The target is a tyrosine-protein phosphatase domain-containing protein from Cryptophyceae, with the sequence: MAAKVVPPFRFAIVEVGVYRGAYPTLKNFAFLKSLHLKTMISLIPETPTNDLEDFCAMEGIQHIHHMVEKRKDDLTITVKDVVSILSTIVRSSQLPIYVHCLDGSEVTGLVFACLRRLQAWHYECIVNEFCRYARSGEISSAGV

The starting design is an 81-residue minibinder with the sequence: DDDDDDDLSLKGLDRRLESLLKYLSDAAETASPSEAKDFAEDIEALIDVIEDRENSNDKSLKKFLKELYKIVKKVKKKMKQ

This is the structural model for those sequences.
Amino acid sequence: MAAKVVPPFRFAIVEVGVYRGAYPTLKNFAFLKSLHLKTMISLIPETPTNDLEDFCAMEGIQHIHHMVEKRKDDLTITVKDVVSILSTIVRSSQLPIYVHCLDGSEVTGLVFACLRRLQAWHYECIVNEFCRYARSGEISSAGV
Amino acid sequence: DDDDDDDLSLKGLDRRLESLLKYLSDAAETASPSEAKDFAEDIEALIDVIEDRENSNDKSLKKFLKELYKIVKKVKKKMKQ
Repeated sequence: MAAKVVPPFRFAIVEVGVYRGAYPTLKNFAFLKSLHLKTMISLIPETPTNDLEDFCAMEGIQHIHHMVEKRKDDLTITVKDVVSILSTIVRSSQLPIYVHCLDGSEVTGLVFACLRRLQAWHYECIVNEFCRYARSGEISSAGV
Repeated sequence: DDDDDDDLSLKGLDRRLESLLKYLSDAAETASPSEAKDFAEDIEALIDVIEDRENSNDKSLKKFLKELYKIVKKVKKKMKQ
């Protein structure tokens, strides 16, 4: 009998063993456990909550926190953070990995747009992927 | 026109990659030998991503890759000091 499992908001599979989504809550932990994560990266301004830290500790998940804020017109993610995140994602020894921010959209989306650029994706495909998980109309208005 | 909505445009992504090169170049100048080892591993991981897909005609990415090779060579030279 399968337990009730609820994925985090905006959860998606980016590649085999590479997952993205919003900040996980208690109702999401059974789902995340089923992924057998080795690494979780939190891109948020505050220290992760005790329940999330306890979950990672109990499941043997390496929990990495980068302090990132979304401001009105800017993101505070540093270039050093981007290098660290990307090099972690591409190393198979760190997978499976869950990368998240608060709402699973723009901060997380920027990280994966950078990855897709390095993978030489066609720019339209990069934009379409970003829009799928953020605000699908916003890239259209940006393209004017 | 105002460019207030467009960090994800092709220009925005390439600007972020140029900022990444500047950061890596500056860090290579100041890295200790122990920092240089970890730094070289991170740069080599990024190079591997690009080279797995290098059969593209993307001139900007080819330039980015060449700059990464220059930086990692400098970092590895520091490891030998």

The site is largely helical. Its hydrophobic surface includes target V79, V83, L86, V90 and L118, accompanied by the positively charged R91 and R117, and the binder meets it with three helices and adjoining loops. All structures and outcomes here are computed predictions, and none is measured in the laboratory. Each round mutates the best design so far, called the incumbent.

The first round makes D42→S in binder helix 2, where the aspartate rests against target S87, hydrogen-bonds to it and forms a salt bridge with target R91. The variant ranks worse than the starting design. It has no reliable pose, so the cause must be inferred: serine is shorter and uncharged, and in this background the lost ion pair appears to go uncompensated.

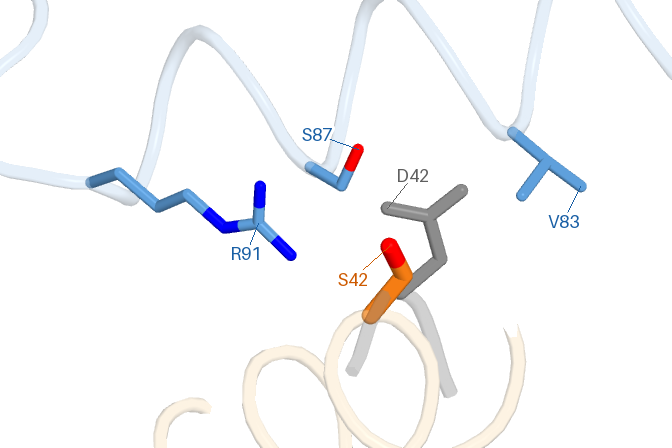
D42→S overlaid on the earlier pose, with the old side chain in gray, the new one in orange and target V83, S87 and R91 in blue. In every panel, a dashed line is a polar contact in that particular model; a bond that most other predictions lack is treated as absent in the text.

Round two introduces L17→Q in binder helix 1, replacing a leucine that lies against target R117 and L118. The mutation is predicted to diminish binding greatly, and the model cannot place the binder with confidence. Glutamine is similar in size, but burying its amide against hydrocarbon probably costs hydrogen bonds to water that the target cannot replace.

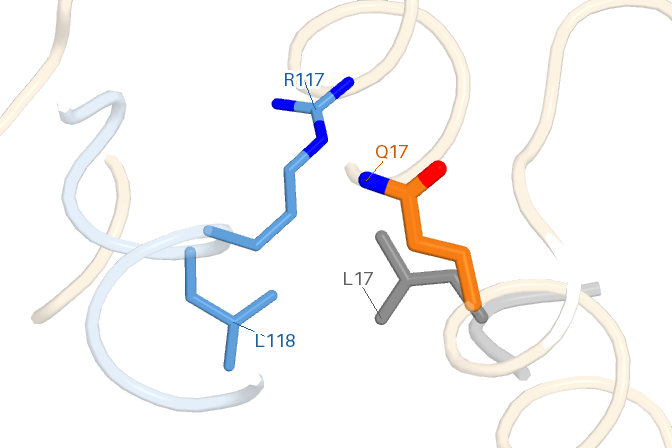
L17→Q overlaid on the earlier pose, beside target R117 and L118.

Round three combines L8→A/D14→N/E41→D. In the incumbent, loop residue L8 touches target F130, D14 of helix 1 pairs with target R117, and E41 of helix 2 has a backbone hydrogen bond to target R91. This design is expected to be a much weaker binder, and its pose is uncertain. Lost hydrophobic contact and a neutralized salt bridge are both plausible causes, but the mutations cannot be judged separately.

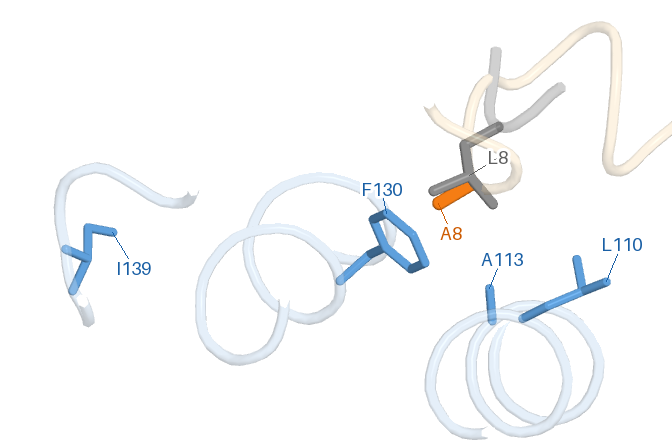
L8→A with target L110, A113, F130 and I139.

In round four, L20→N/L24→G/L46→F replaces binder leucines along one patch. On helix 1, L20 contacts target V79 and V83 while L24 grazes V83; on helix 2, L46 meets target L86. The combination ranks far worse and yields no dependable complex. Added polarity, a helix-loosening glycine or a crowding aromatic ring could each contribute.

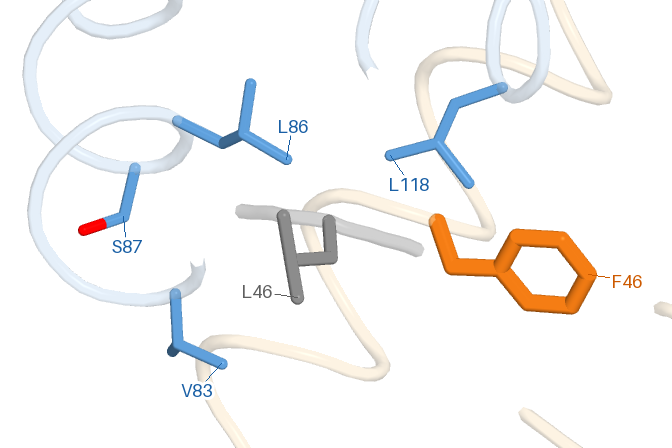
L46→F overlaid on the earlier pose, among target V83, L86, S87 and L118.

Round five tests A45→P, at a binder alanine that sits against target S87. By the model, the variant is less likely to bind. No clear pose emerges, but proline lacks the backbone amide hydrogen that a helix uses, so it may distort helix 2 where it meets the target.

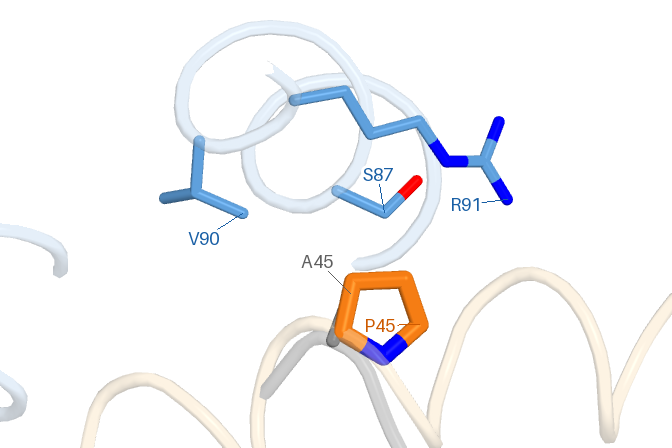
A45→P with target S87, V90 and R91.

Round six makes L24→Q, changing the helix 1 leucine that only brushes target V83. The result is expected to be a far weaker binder and has no settled placement. So light a contact does not explain so large an effect; the leucine may instead help hold the binder's own helices together.

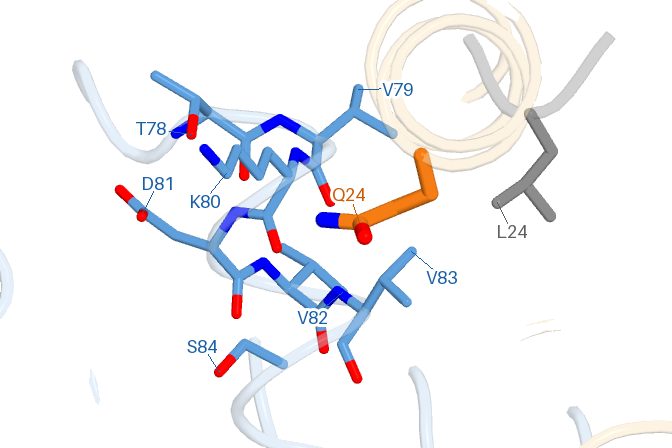
L24→Q overlaid on the earlier pose, with the target stretch from T78 to S84.

In round seven, D58→Y replaces a binder loop aspartate that forms a salt bridge with target R117. The mutation is predicted to diminish binding sharply. The new contacts are uncertain, but tyrosine offers no negative charge to the arginine, and its ring may also fit the loop poorly.

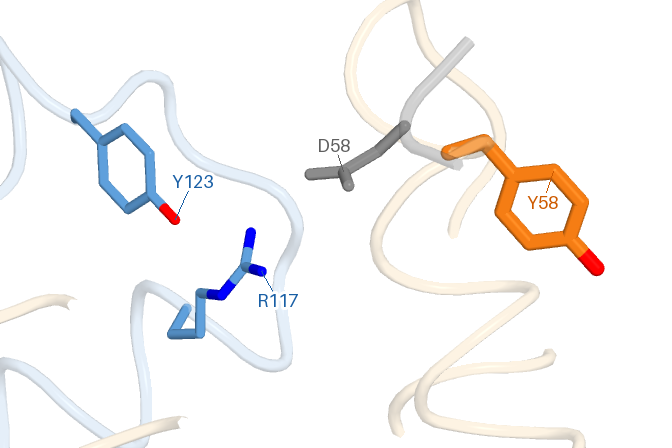
D58→Y with target R117 and Y123.

Round eight brings R53→M to binder helix 2, where the arginine leans on target Q119. The variant ranks worse, without a trustworthy pose. Methionine retains a long, flexible chain, which suggests that the arginine's charged, hydrogen-bonding tip contributes something beyond packing.

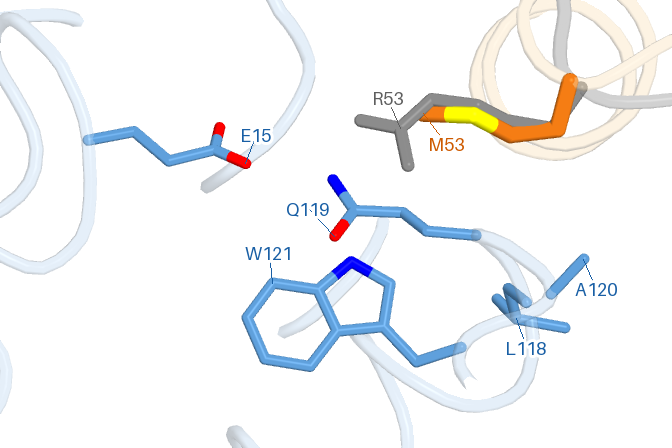
R53→M with target E15, L118, Q119, A120 and W121.

Round nine joins L13→N/L46→N/F64→Y, one mutation in each binder helix. L13 contacts target A113 and I126, L46 contacts target L86, and F64 contacts target L118. The model finds this design much less likely to bind and gives it no firm position. Each change brings a polar group to a nonpolar contact, a likely burden, although the share of each is unknown.

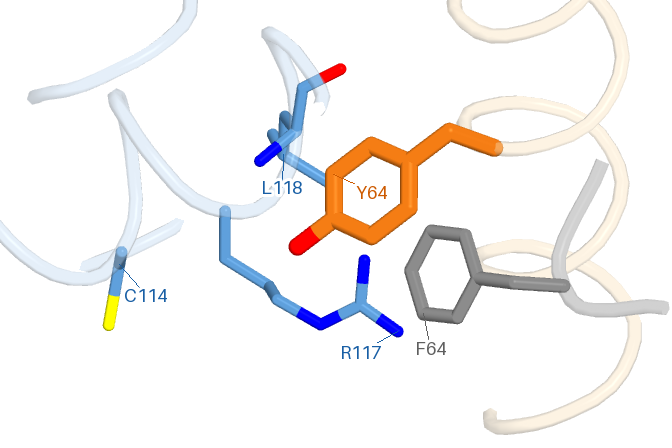
F64→Y overlaid on the earlier pose, near target C114, R117 and L118.

Round ten makes F64→M alone, exchanging the helix 3 ring that rests on target L118. The variant ranks about the same, and the starting design remains the incumbent. Methionine only skims target L118, so close aromatic packing seems dispensable here, at least when the replacement is hydrophobic.

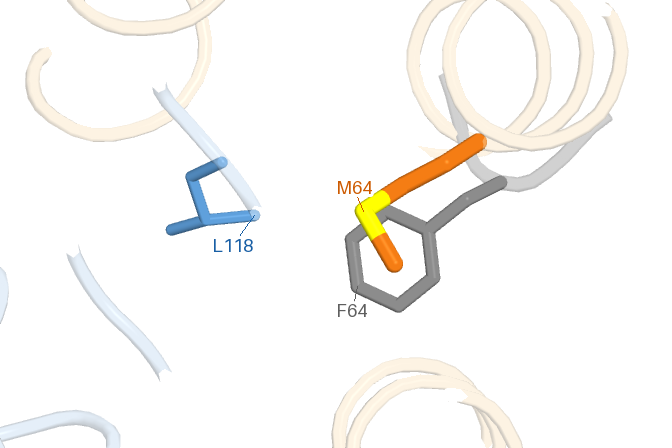
F64→M with target L118.

In round eleven, L13→Q alters the binder leucine lying against target A113 and I126. Binding is predicted to diminish greatly, and no convincing complex forms. This single mutation shows that position 13 is sensitive in its own right, probably because an amide is a poor partner for these nonpolar side chains.

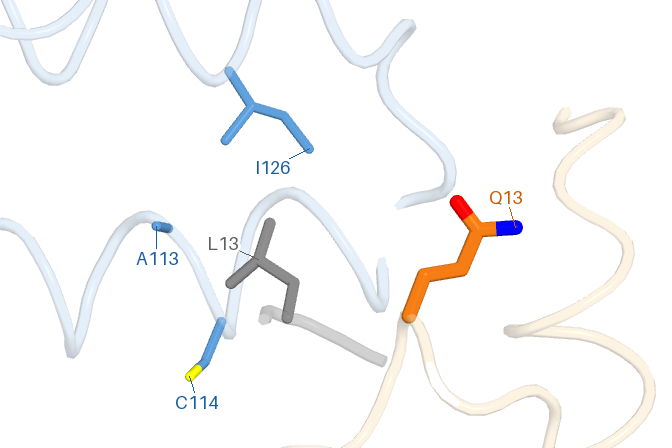
L13→Q overlaid on the earlier pose, with target A113, C114 and I126.

Round twelve applies D5→G/L10→D/D58→G. Binder loop residue D5 has no persistent target contact, L10 in helix 1 touches target Y123, and D58 pairs with target R117. The design ranks far worse, with its pose unresolved. Loss of the salt bridge would agree with round seven, but the new charge at position 10 and the more flexible loops may also matter.

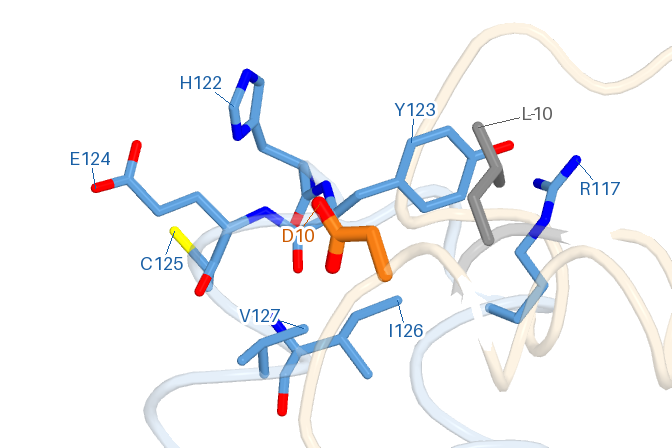
L10→D overlaid on the earlier pose, with target R117 and the stretch from H122 to V127.

Round thirteen makes L20→A, shortening the helix 1 leucine that contacts target V79 and V83. The mutation is predicted to boost binding, and the variant becomes the incumbent. Alanine makes only glancing contact with those valines, so added packing at this position cannot explain the gain. A small, helix-favoring residue may let the rest of the helix settle more comfortably.

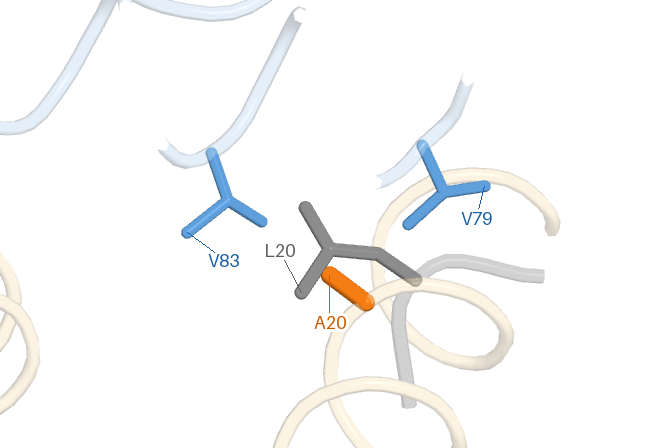
L20→A with target V79 and V83.

Round fourteen adds S9→Y to the new incumbent, at a binder loop serine in faint contact with target Y123. This variant is expected to be a much weaker binder. It cannot be placed reliably, and one possibility is that the large ring finds no room where the loop enters helix 1.

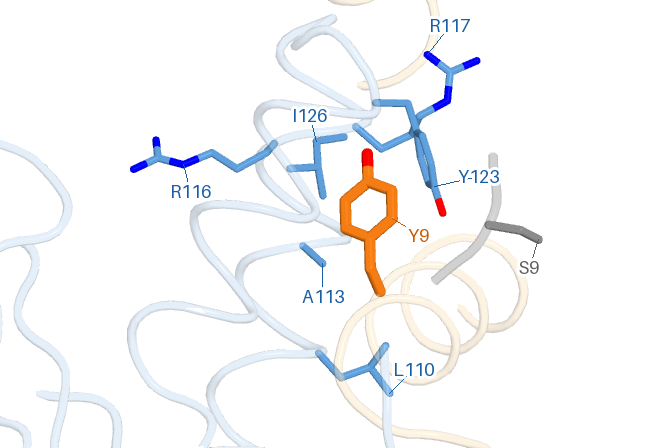
S9→Y overlaid on the earlier pose, with target residues including R116, R117, Y123 and I126.

In round fifteen, L13→A trims a binder leucine that now touches target A113, R117 and I126. By the model, the design is far less likely to bind, and its arrangement is uncertain. Since both alanine and glutamine fare badly, position 13 appears to need bulk and hydrophobicity together.

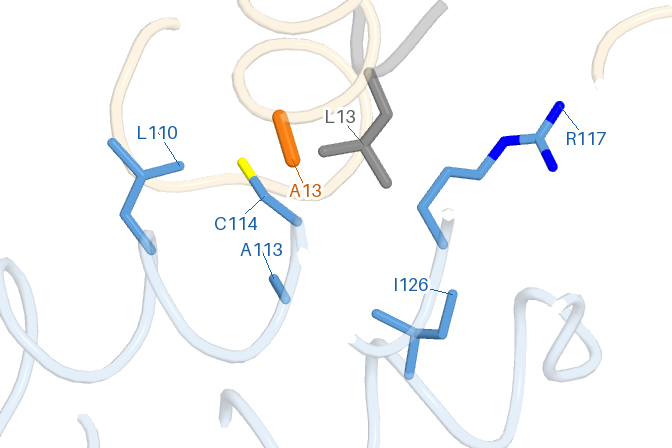
L13→A with target L110, A113, C114, R117 and I126.

Round sixteen introduces R16→F in binder helix 1, where the arginine lies against target L110. The variant is expected to be a stronger binder and takes over as incumbent, retaining L20→A. Phenylalanine contacts target V82, L86 and C114, a nonpolar patch that probably suits a ring better than a charged group. A close approach between the like charges of binder D7 and target D74 also disappears, which may help.

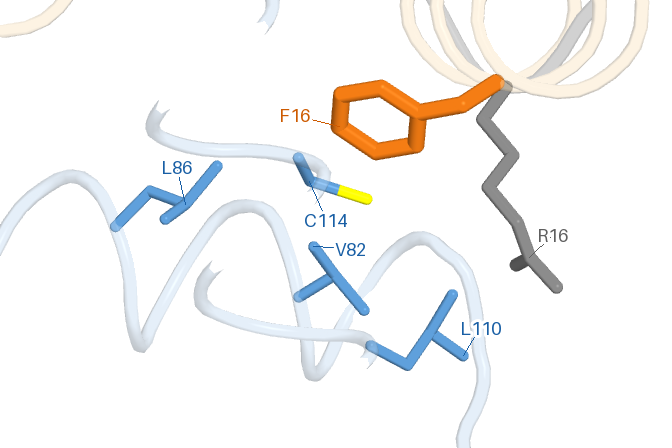
R16→F with target V82, L86, L110 and C114.

Round seventeen tests S19→E, at a helix 1 serine touching target V79. Predicted binding is essentially unchanged, and the mutation is not carried forward. Glutamate keeps that contact, while binder L46 gains one with target S87. The new carboxylate makes no salt bridge with the target, which may be why it adds little.

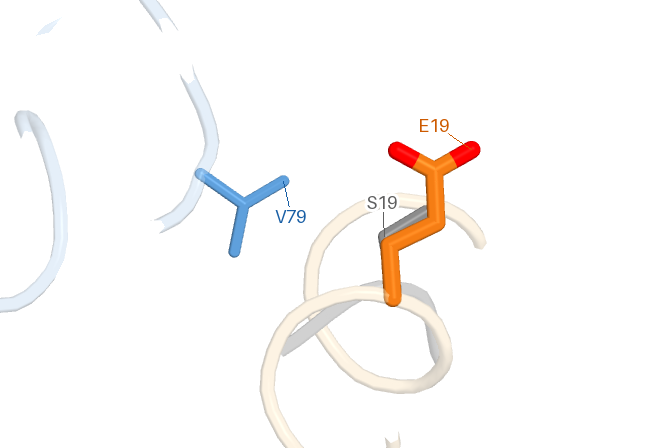
S19→E with target V79.

Round eighteen combines L10→Q/D42→S/I50→V. In the incumbent, L10 contacts target R117 and Y123, D42 touches target S87 and pairs with target R91, and I50 of helix 2 meets target L118. The combination ranks better and becomes the incumbent. Binder Q10 retains target Y123, S42 hydrogen-bonds to target R91, and V50 stays on target L118. Elsewhere, binder L13 exchanges target A113 for C114 and Y123, binder F16 gains target V83, and binder L46 leaves target L86.

These shifts suggest a modest reseating of the interface, for which no single mutation can be credited. D42→S ranks worse alone in the starting design, so either its effect depends on the surrounding sequence or its companions outweigh its cost.

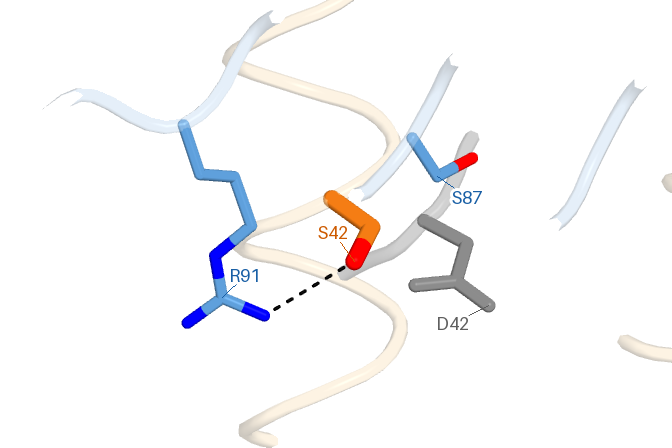
D42→S with target S87 and R91.

The best design overall carries L10→Q/R16→F/L20→A/D42→S/I50→V. It ranks far better than the start, and its interface is predicted with confidence. Its sequence is: DDDDDDDLSQKGLDRFLESALKYLSDAAETASPSEAKDFAESIEALIDVVEDRENSNDKSLKKFLKELYKIVKKVKKKMKQ

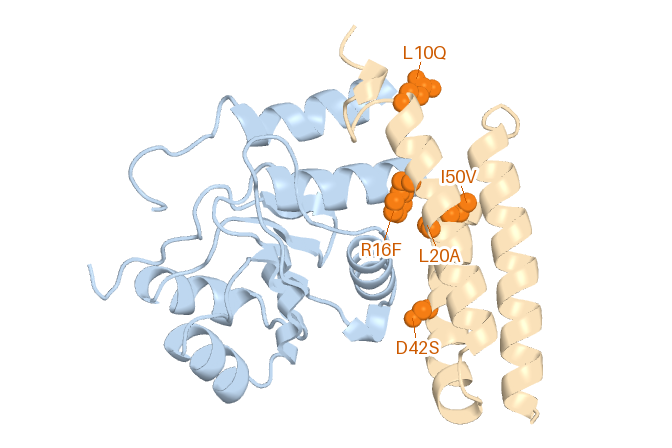
The whole final complex, with the target in pale blue, the binder in pale orange and side chains that differ from the start as orange spheres.

Against this target, the predictions favor a hydrophobic face on binder helix 1 with side chains sized to their positions. Leucine suits position 13, against target C114, R117, Y123 and I126, and position 17, against target R117. Phenylalanine suits position 16, reaching target V82, V83, L86 and C114. Alanine is preferred to leucine at position 20, whereas position 24 favors leucine over glutamine. Binder L8, L46, V49, V50, L61 and F64 extend the nonpolar surface, although only F64 is tested alone, and it tolerates methionine.

Around this face, the predictions favor polar partners for the target's charges. Binder D14 and D58 form salt bridges with target R117, with the clearer evidence for D58. Target R91 pairs with binder D38 and E41 and hydrogen-bonds to binder S42, while binder R53 pairs with target E15 and rests on target Q119. The binder changes to avoid, by the model, are polar replacements at 13, 17 and 24, a small residue at 13, a bulky ring at 9, proline at 45, and loss of the charged side chains at 53 and 58.